# Substitutions in a nanobody against a YCII-related domain-containing protein

Target, a YCII-related domain-containing protein: MFIVTITYTQPIEAIEARTVEHRAWLDQHVASGLIIAAGPMVPRTGGILVVRSGGTKEELETLLKDDPFQVHGLADYTVTEFKAGKLNAALAEFA

Starting nanobody, numbered sequentially along its chain: EVQLVESGGGLVQAGGSLRLSCVASGITISKVLAAWYRQPPGNERDWVATIFGSMKFYADSVKGRFTVSRDNAKNTLYLQMNSLEPEDTATYYCWDEKNNIWGQGTLVTVSS

Computed backbone of the complex, before any changes:
């Protein structure tokens, strides 16, 4: 499984100009079950994606380049892979 | 210009099989996330399957019956559909995530 940390590198106005596109991109991946959960940080300095297993870190990094926030150079992305050694049964299909 | 063209739909009896094709032009299909969606008559478009690199994911309703694949030489995405059920009746679309482009669709009708 993966955690994607998105850290904004541009002013909030530039982020907000692309938020509708970014959320539409996220919605497709949530619908397909690639993304388990996604949302802004609190406070809003970036975002977090929780991503299912089944691909490589490198494949995920390539796909993330299609995120409108990355296309427009608005944020830095850090991908952390982890093994879900403890997993709630509600998430079993994502392991 | 990016184009996706689906084919291979038709009428099939329940329990039968079909293979759908999606021929891509203007992109290299193996370098993008691609997906199959379906729209049952009178309903919204539902996700079916996704392929990207080594990633293959399926909707619960088609797991074990459908297989997504690609032929890089033909720049073509496939959906192999086995053990078809009447509820699989829909127009099937391929989708290119990178460009947000859809094909025109191909109709699959599964008779009981």
């Amino acid at each position: 499984m993966f955690i994607v940390t998105i850290t904004y590198t541009q002013p909030i106005e530039a982020i907000e100009a692309r938020t509708v596109e970014h959320r539409a991109w996220l919605d497709q991946h949530v619908a397909s079950g690639l993304i388990i959960a996604a949302g802004p940080m609190v406070p809003r300095t970036g975002g977090i994606l929780v991503v299912r297993s089944g691909g490589t870190k490198e494949e995920l990094e390539t796909l993330l380049k299609d995120d409108p926030f990355q296309v427009h150079g608005l944020a830095d992305y850090t991908v952390t892979e982890f093994k879900a050694g403890k997993l709630n049964a509600a998430l079993a299909e994502f392991a | 210009e990016v184009q996706l063209v689906e084919s291979g739909g038709g009428l099939v009896q329940a329990g039968g099989s079909l293979r759908l094709s999606c021929v891509a032009s203007g992109i290299t299909i193996s370098k993008v996330l691609a997906a199959w969606y379906r729209q049952p008559p009178g309903n919204e478009r539902d996700w079916v399957a996704t392929i990207f690199g080594s990633m293959k994911f399926y909707a619960d309703s088609v797991k074990g019956r459908f297989t997504v694949s690609r032929d890089n030489a033909k720049n073509t995405l496939y959906l192999q559909m086995n053990s078809l059920e009447p509820e699989d009746t829909a127009t099937y679309y391929c989708w290119d995530e990178k460009n947000n482009i859809w094909g025109q669709g191909t109709l699959v009708t599964v008779s009981s």

Every structure and outcome here is a computer prediction, not a measurement.

Step 1. How does the starting nanobody, our first reference, respond to M55→F, F57→A and Y58→E in CDR2? Result: it comes out behind in the prediction. The new ring at 55 leaves target E59 and spreads over F2, L34 and the R52–G55 loop. Binder A57 loses target L34, and position 58 has no steady contact before or after. No single substitution can be blamed.

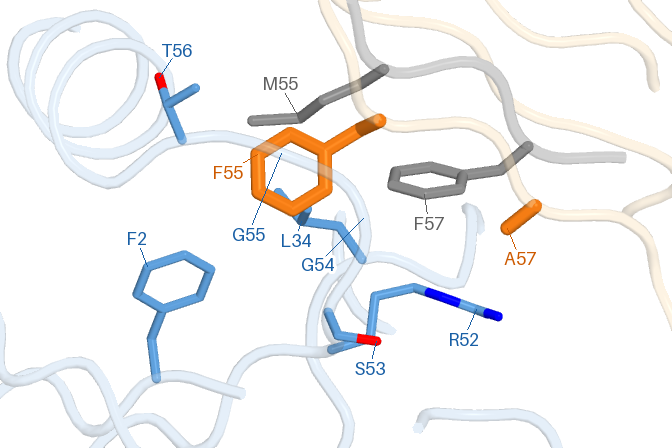
M55→F and F57→A near target F2, L34 and R52, with old side chains gray, new ones orange and target residues blue. Each close-up shows one of several predicted models, with close polar atoms joined by dashes; the text goes by what most predictions agree on, which may be fewer bonds.

Step 2. What about L33→W in CDR1, F57→W and E97→Y in CDR3? Result: the prediction puts this variant far behind. In the reference, these positions touch target W25, H29, L34, R52, L63 and D66. Three larger side chains may crowd that surface, but the variant cannot be placed reliably enough to tell.

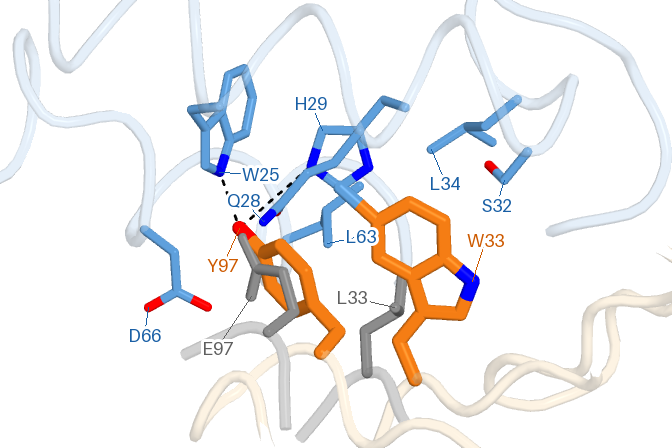
E97→Y and L33→W near target W25, H29 and L63.

Step 3. How do F52→L and G53→A in CDR2 fare with K98→V in CDR3? Result: they come out far behind, with no dependable binding geometry. Binder F52 had lain against target E59, T62 and L63, binder G53 had grazed E59, and binder K98 had met target D66. Losing the ring, the backbone flexibility or the positive charge could each matter.

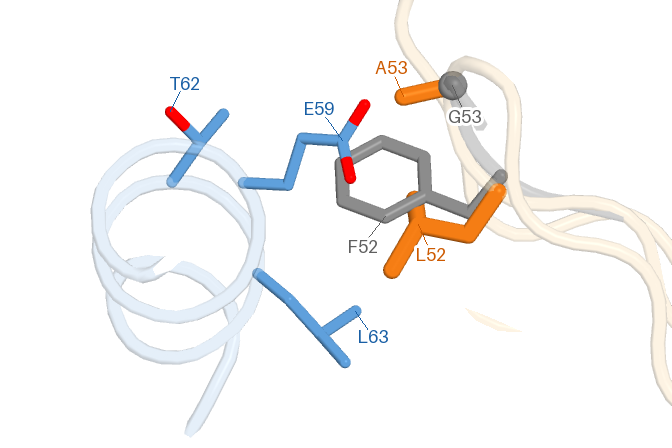
F52→L and G53→A, laid onto the reference pose near target E59, T62 and L63.

Step 4. What follows from F52→Y with E97→Q? Result: the pair comes out far ahead in the prediction and becomes the reference. Tyrosine keeps the packing against target E59 and L63 and adds a hydrogen bond to the E59 backbone. Glutamine trades a hydrogen bond to target W25 for bonds to Q28 and H29, and removes a negative charge beside target D66. Better hydrogen bonding and less repulsion probably help, though the two substitutions' shares are unknown.

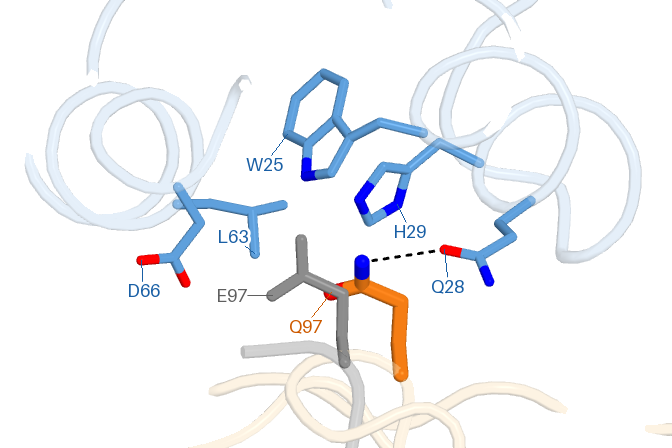
E97→Q among target W25, Q28, H29 and D66.

Step 5. What does L33→R do alone? Result: it lands far behind in the prediction. Leucine rests against target H29 and L63, while the arginine variant finds no convincing placement. A long, charged side chain probably suits this partly nonpolar spot poorly.

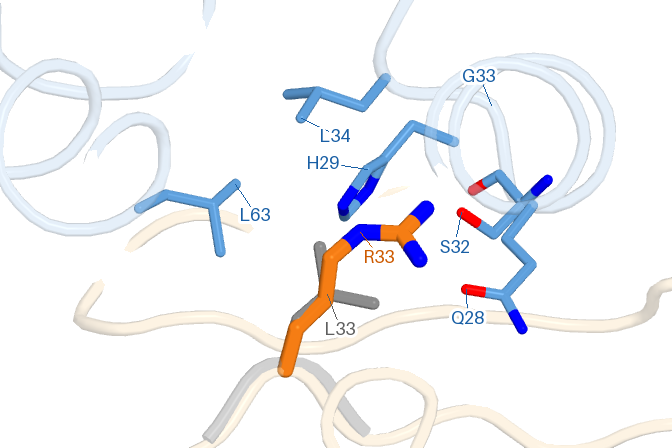
L33→R, laid onto the reference pose near target H29 and L63.

Step 6. And F57→A alone? Result: this comes out ahead and is carried forward. Alanine still touches target R52 but gives up L34, which binder L33 and M55 now reach. Binder S54 also gains a hydrogen bond to the backbone of target G54. Removing the ring may let its neighbours settle closer.

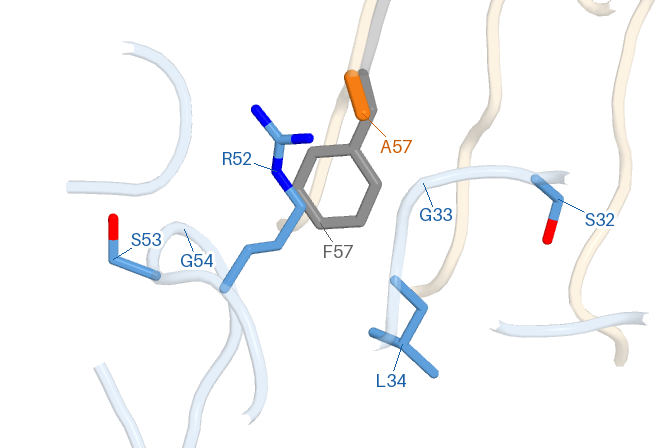
F57→A near target L34, R52 and G54.

Step 7. How does A57→S compare? Result: the prediction leaves it far behind, without a trustworthy pose. Alanine's methyl group touched target R52, and an added hydroxyl may be costly to bury there. The contacts do not account for so large an effect.

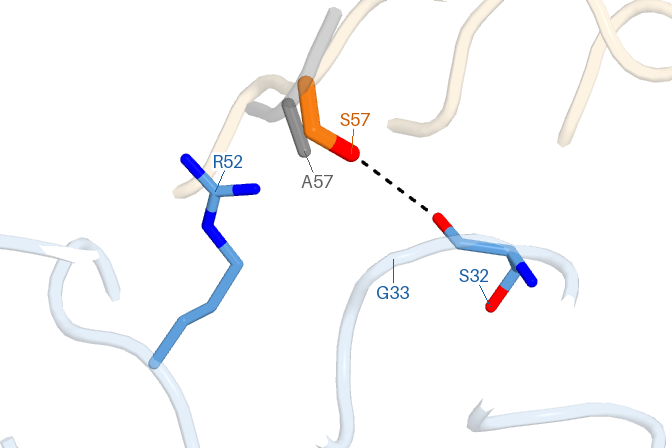
A57→S beside target S32, G33 and R52.

Step 8. What happens with L33→I and Y52→G? Result: the variant comes out far behind, and its placement is uncertain. Glycine removes the ring and hydroxyl that engaged target E59 and L63. Isoleucine branches closer to the backbone than leucine and may fit differently against target H29, L34 and L63.

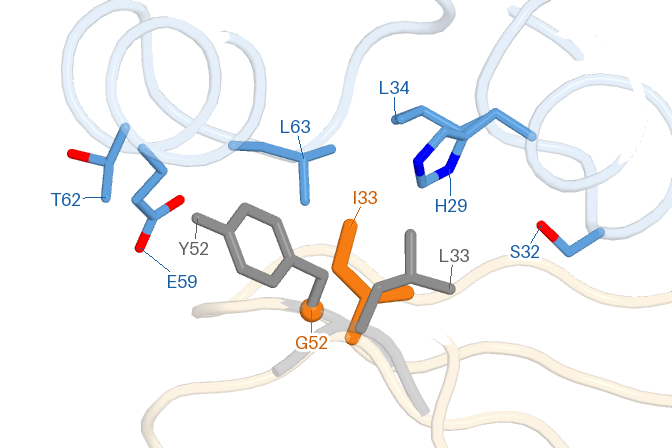
L33→I and Y52→G, laid onto the reference pose near target H29, E59 and L63.

Step 9. Where does Y52→F with A57→S stand? Result: far behind in the prediction, with no reliable pose. Phenylalanine cannot make tyrosine's hydrogen bonds to the backbone of target E59 and L63. However, A57→S alone already caused a large setback, so the tyrosine hydroxyl's worth remains open.

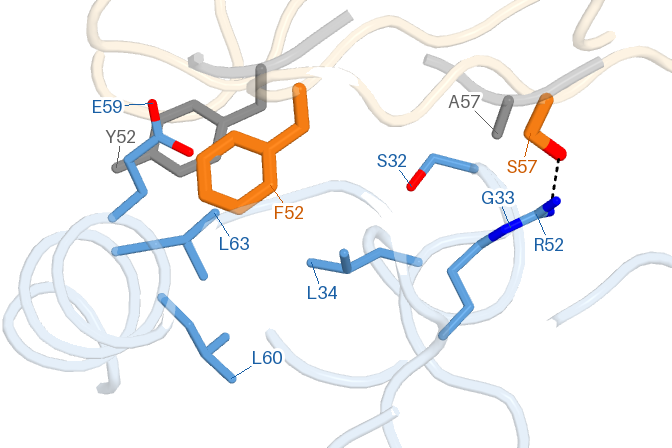
Y52→F and A57→S near target R52, E59 and L63.

Step 10. What do M55→F, A57→F and Y58→E do together? Result: they come out ahead in the prediction, giving a new reference. Binder F55 keeps target L34 and G54, leaves R52, and adds F2, S53 and G55. The restored F57 covers target G33 and L34 as well as R52, while binder E58 makes no steady contact. Broader packing seems to outweigh two losses: the hydrogen bond from binder S54 to target G54, and a salt bridge from binder K63 to target E93. F55 and E58 also appeared in step 1, so their value may depend on positions 52, 57 and 97.

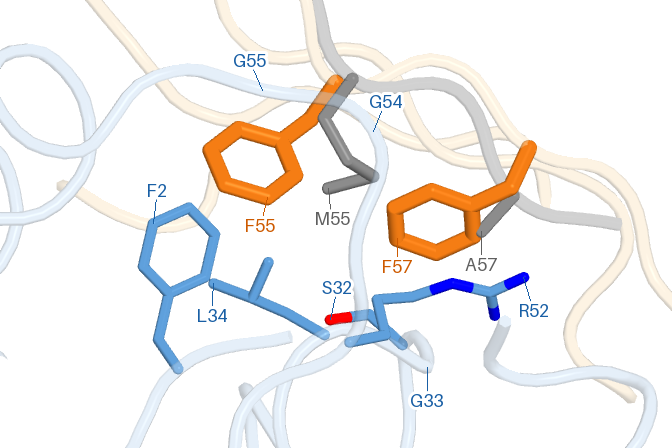
M55→F and A57→F near target F2, L34 and R52.

Step 11. How do L33→N and, in CDR3, W95→H perform? Result: the pair falls far behind in the prediction. Asparagine hydrogen-bonds to target H29 but loses L34, and histidine only brushes target Q28, where tryptophan had packed. Binder Q97 also exchanges its bonds to target Q28 and H29 for one to S32. The new polar contacts apparently fail to repay these losses.

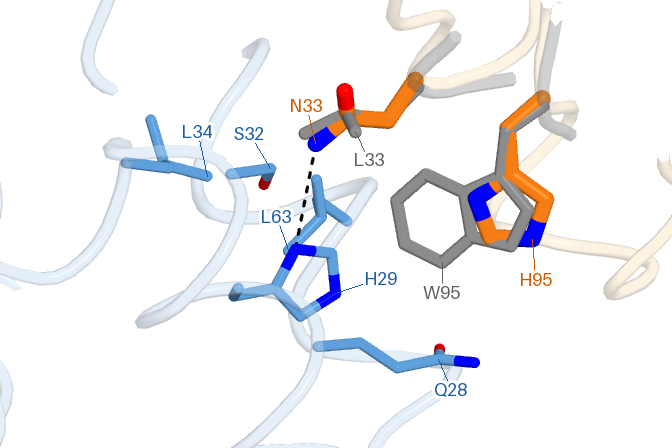
L33→N and W95→H near target Q28, H29 and L34.

Step 12. What if L33→Y accompanies Y52→V? Result: the design comes out far behind. Binder Y33 meets target Q28 and S32 instead of H29, L34 and L63, while valine retains only L63 and loses the hydrogen bonds to the target backbone. The nanobody shifts, and its framework residue W47 leaves target S32 and G33. A ring at 33 does not seem to replace one at 52.

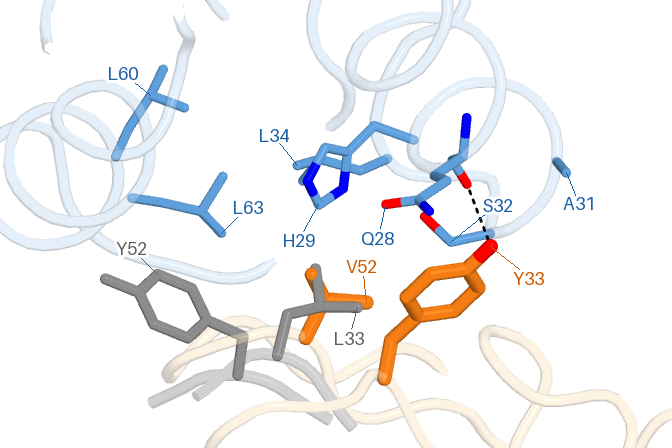
Y52→V and L33→Y near target Q28, S32 and L63.

Step 13. What is the effect of S54→F and F57→S, both in CDR2? Result: the prediction places them far behind and settles on no credible pose. Phenylalanine cannot form the serine side chain's hydrogen bond to target E59, and S57 lacks the ring that covered target G33, L34 and R52. Either could be responsible.

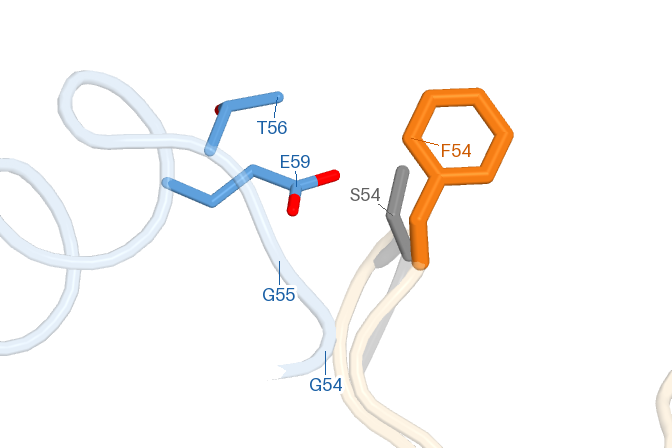
S54→F near target G54, T56 and E59.

Step 14. And S54→H by itself? Result: it comes out about level in the prediction, and the reference keeps serine. Histidine preserves both the backbone and side-chain hydrogen bonds to target E59 and adds packing against it. The position seems to tolerate extra size when those bonds survive.

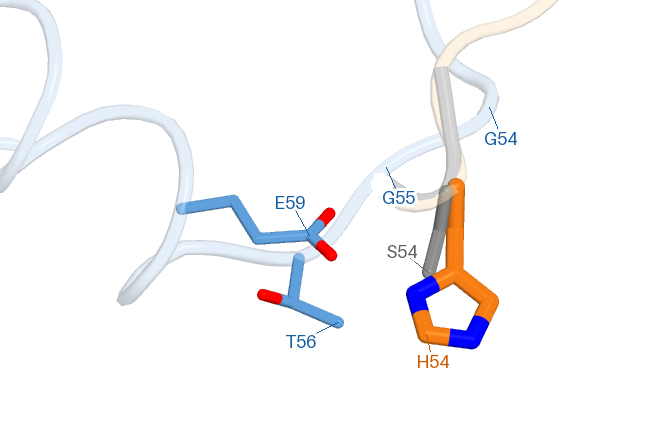
S54→H near target G55, T56 and E59.

Step 15. How does Y52→G fare alongside F57→V? Result: it finishes far behind in the prediction, with its position on the target unresolved. The likely cost is the removal of aromatic packing at two sites, target E59 and L63 on the helix and the patch around target L34.

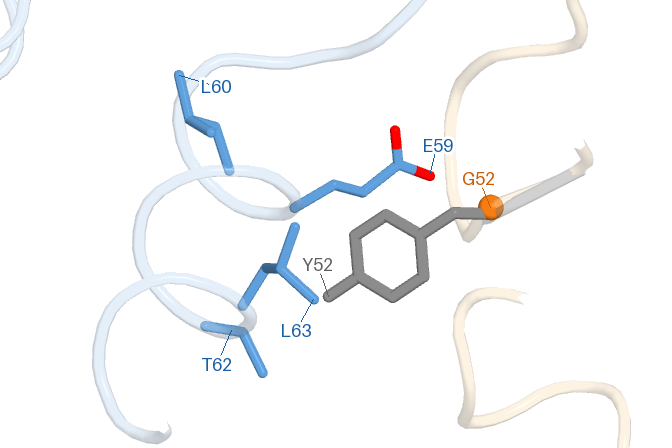
Y52→G, laid onto the reference pose near target E59 and L63.

Step 16. What about Y52→M with F57→V? Result: this also comes out far behind. Methionine reaches target E59 and L63 but makes no hydrogen bonds to their backbone. Valine loses target L34, and binder F55 slips off target F2 and G55. The missing bonds and the thinner packing may both contribute.

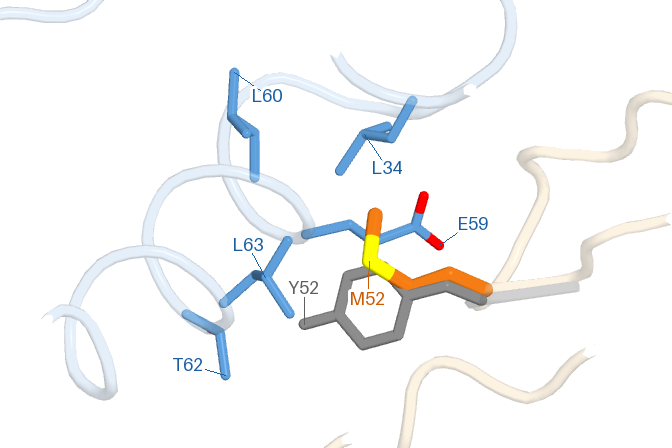
Y52→M near target E59, T62 and L63.

Step 17. What does T50→Q in CDR2 do? Result: in the prediction it comes out far behind. Threonine hydrogen-bonds to the backbone of target S32, whereas glutamine bonds to its side chain. Binder W47 loses its own bond to that backbone and its contact with target G33, and binder L33 loses target L34. The longer side chain probably disturbs a close fit.

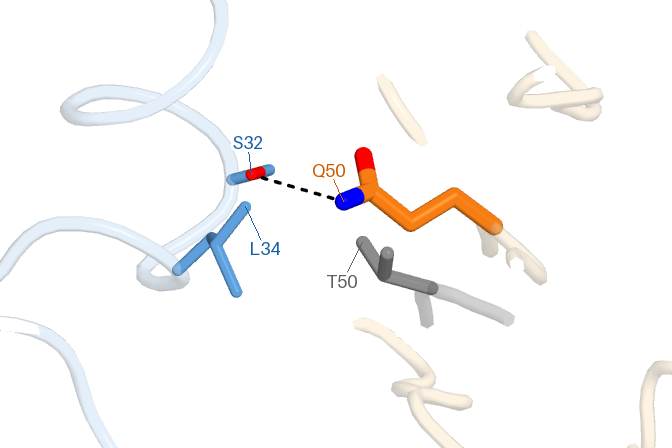
T50→Q beside target S32 and L34.

The best design is that of step 10, which carries F52→Y, M55→F, Y58→E and E97→Q and comes out far ahead of the start, with a confidently predicted interface: EVQLVESGGGLVQAGGSLRLSCVASGITISKVLAAWYRQPPGNERDWVATIYGSFKFEADSVKGRFTVSRDNAKNTLYLQMNSLEPEDTATYYCWDQKNNIWGQGTLVTVSS

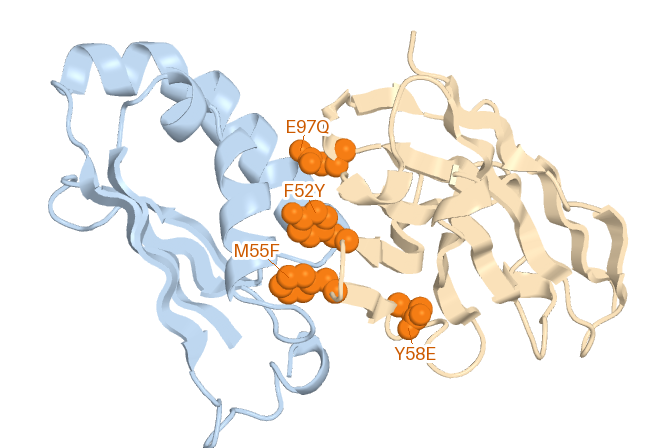
The final complex, with the target pale blue, the binder pale orange and side chains that differ from the start as orange spheres.

The predictions favor a binder that packs around target L34 and L63 and surrounds that patch with hydrogen bonds. The largest gain pairs tyrosine at binder position 52, bonding to the backbone of target E59 and L63, with neutral glutamine at 97, bonding to target Q28 and H29. Leucine is the best residue tried at 33, and phenylalanines at 55 and 57 cover the area around target L34, although alanine at 57 is preferred in the design with M55 and Y58. Compact threonine at 50 joins binder W47 in holding the backbone of target S32. Position 54 accepts serine or histidine as a partner for target E59, while binder W95 rests on target Q28 and binder K98 forms a salt bridge with target D66.

The predictions disfavor arginine at 33, serine at 57 and glutamine at 50, each tested alone. Combined substitutions also argue, less directly, against large rings at 33, a nonaromatic residue at 52, and an acidic residue at 97 beside target D66.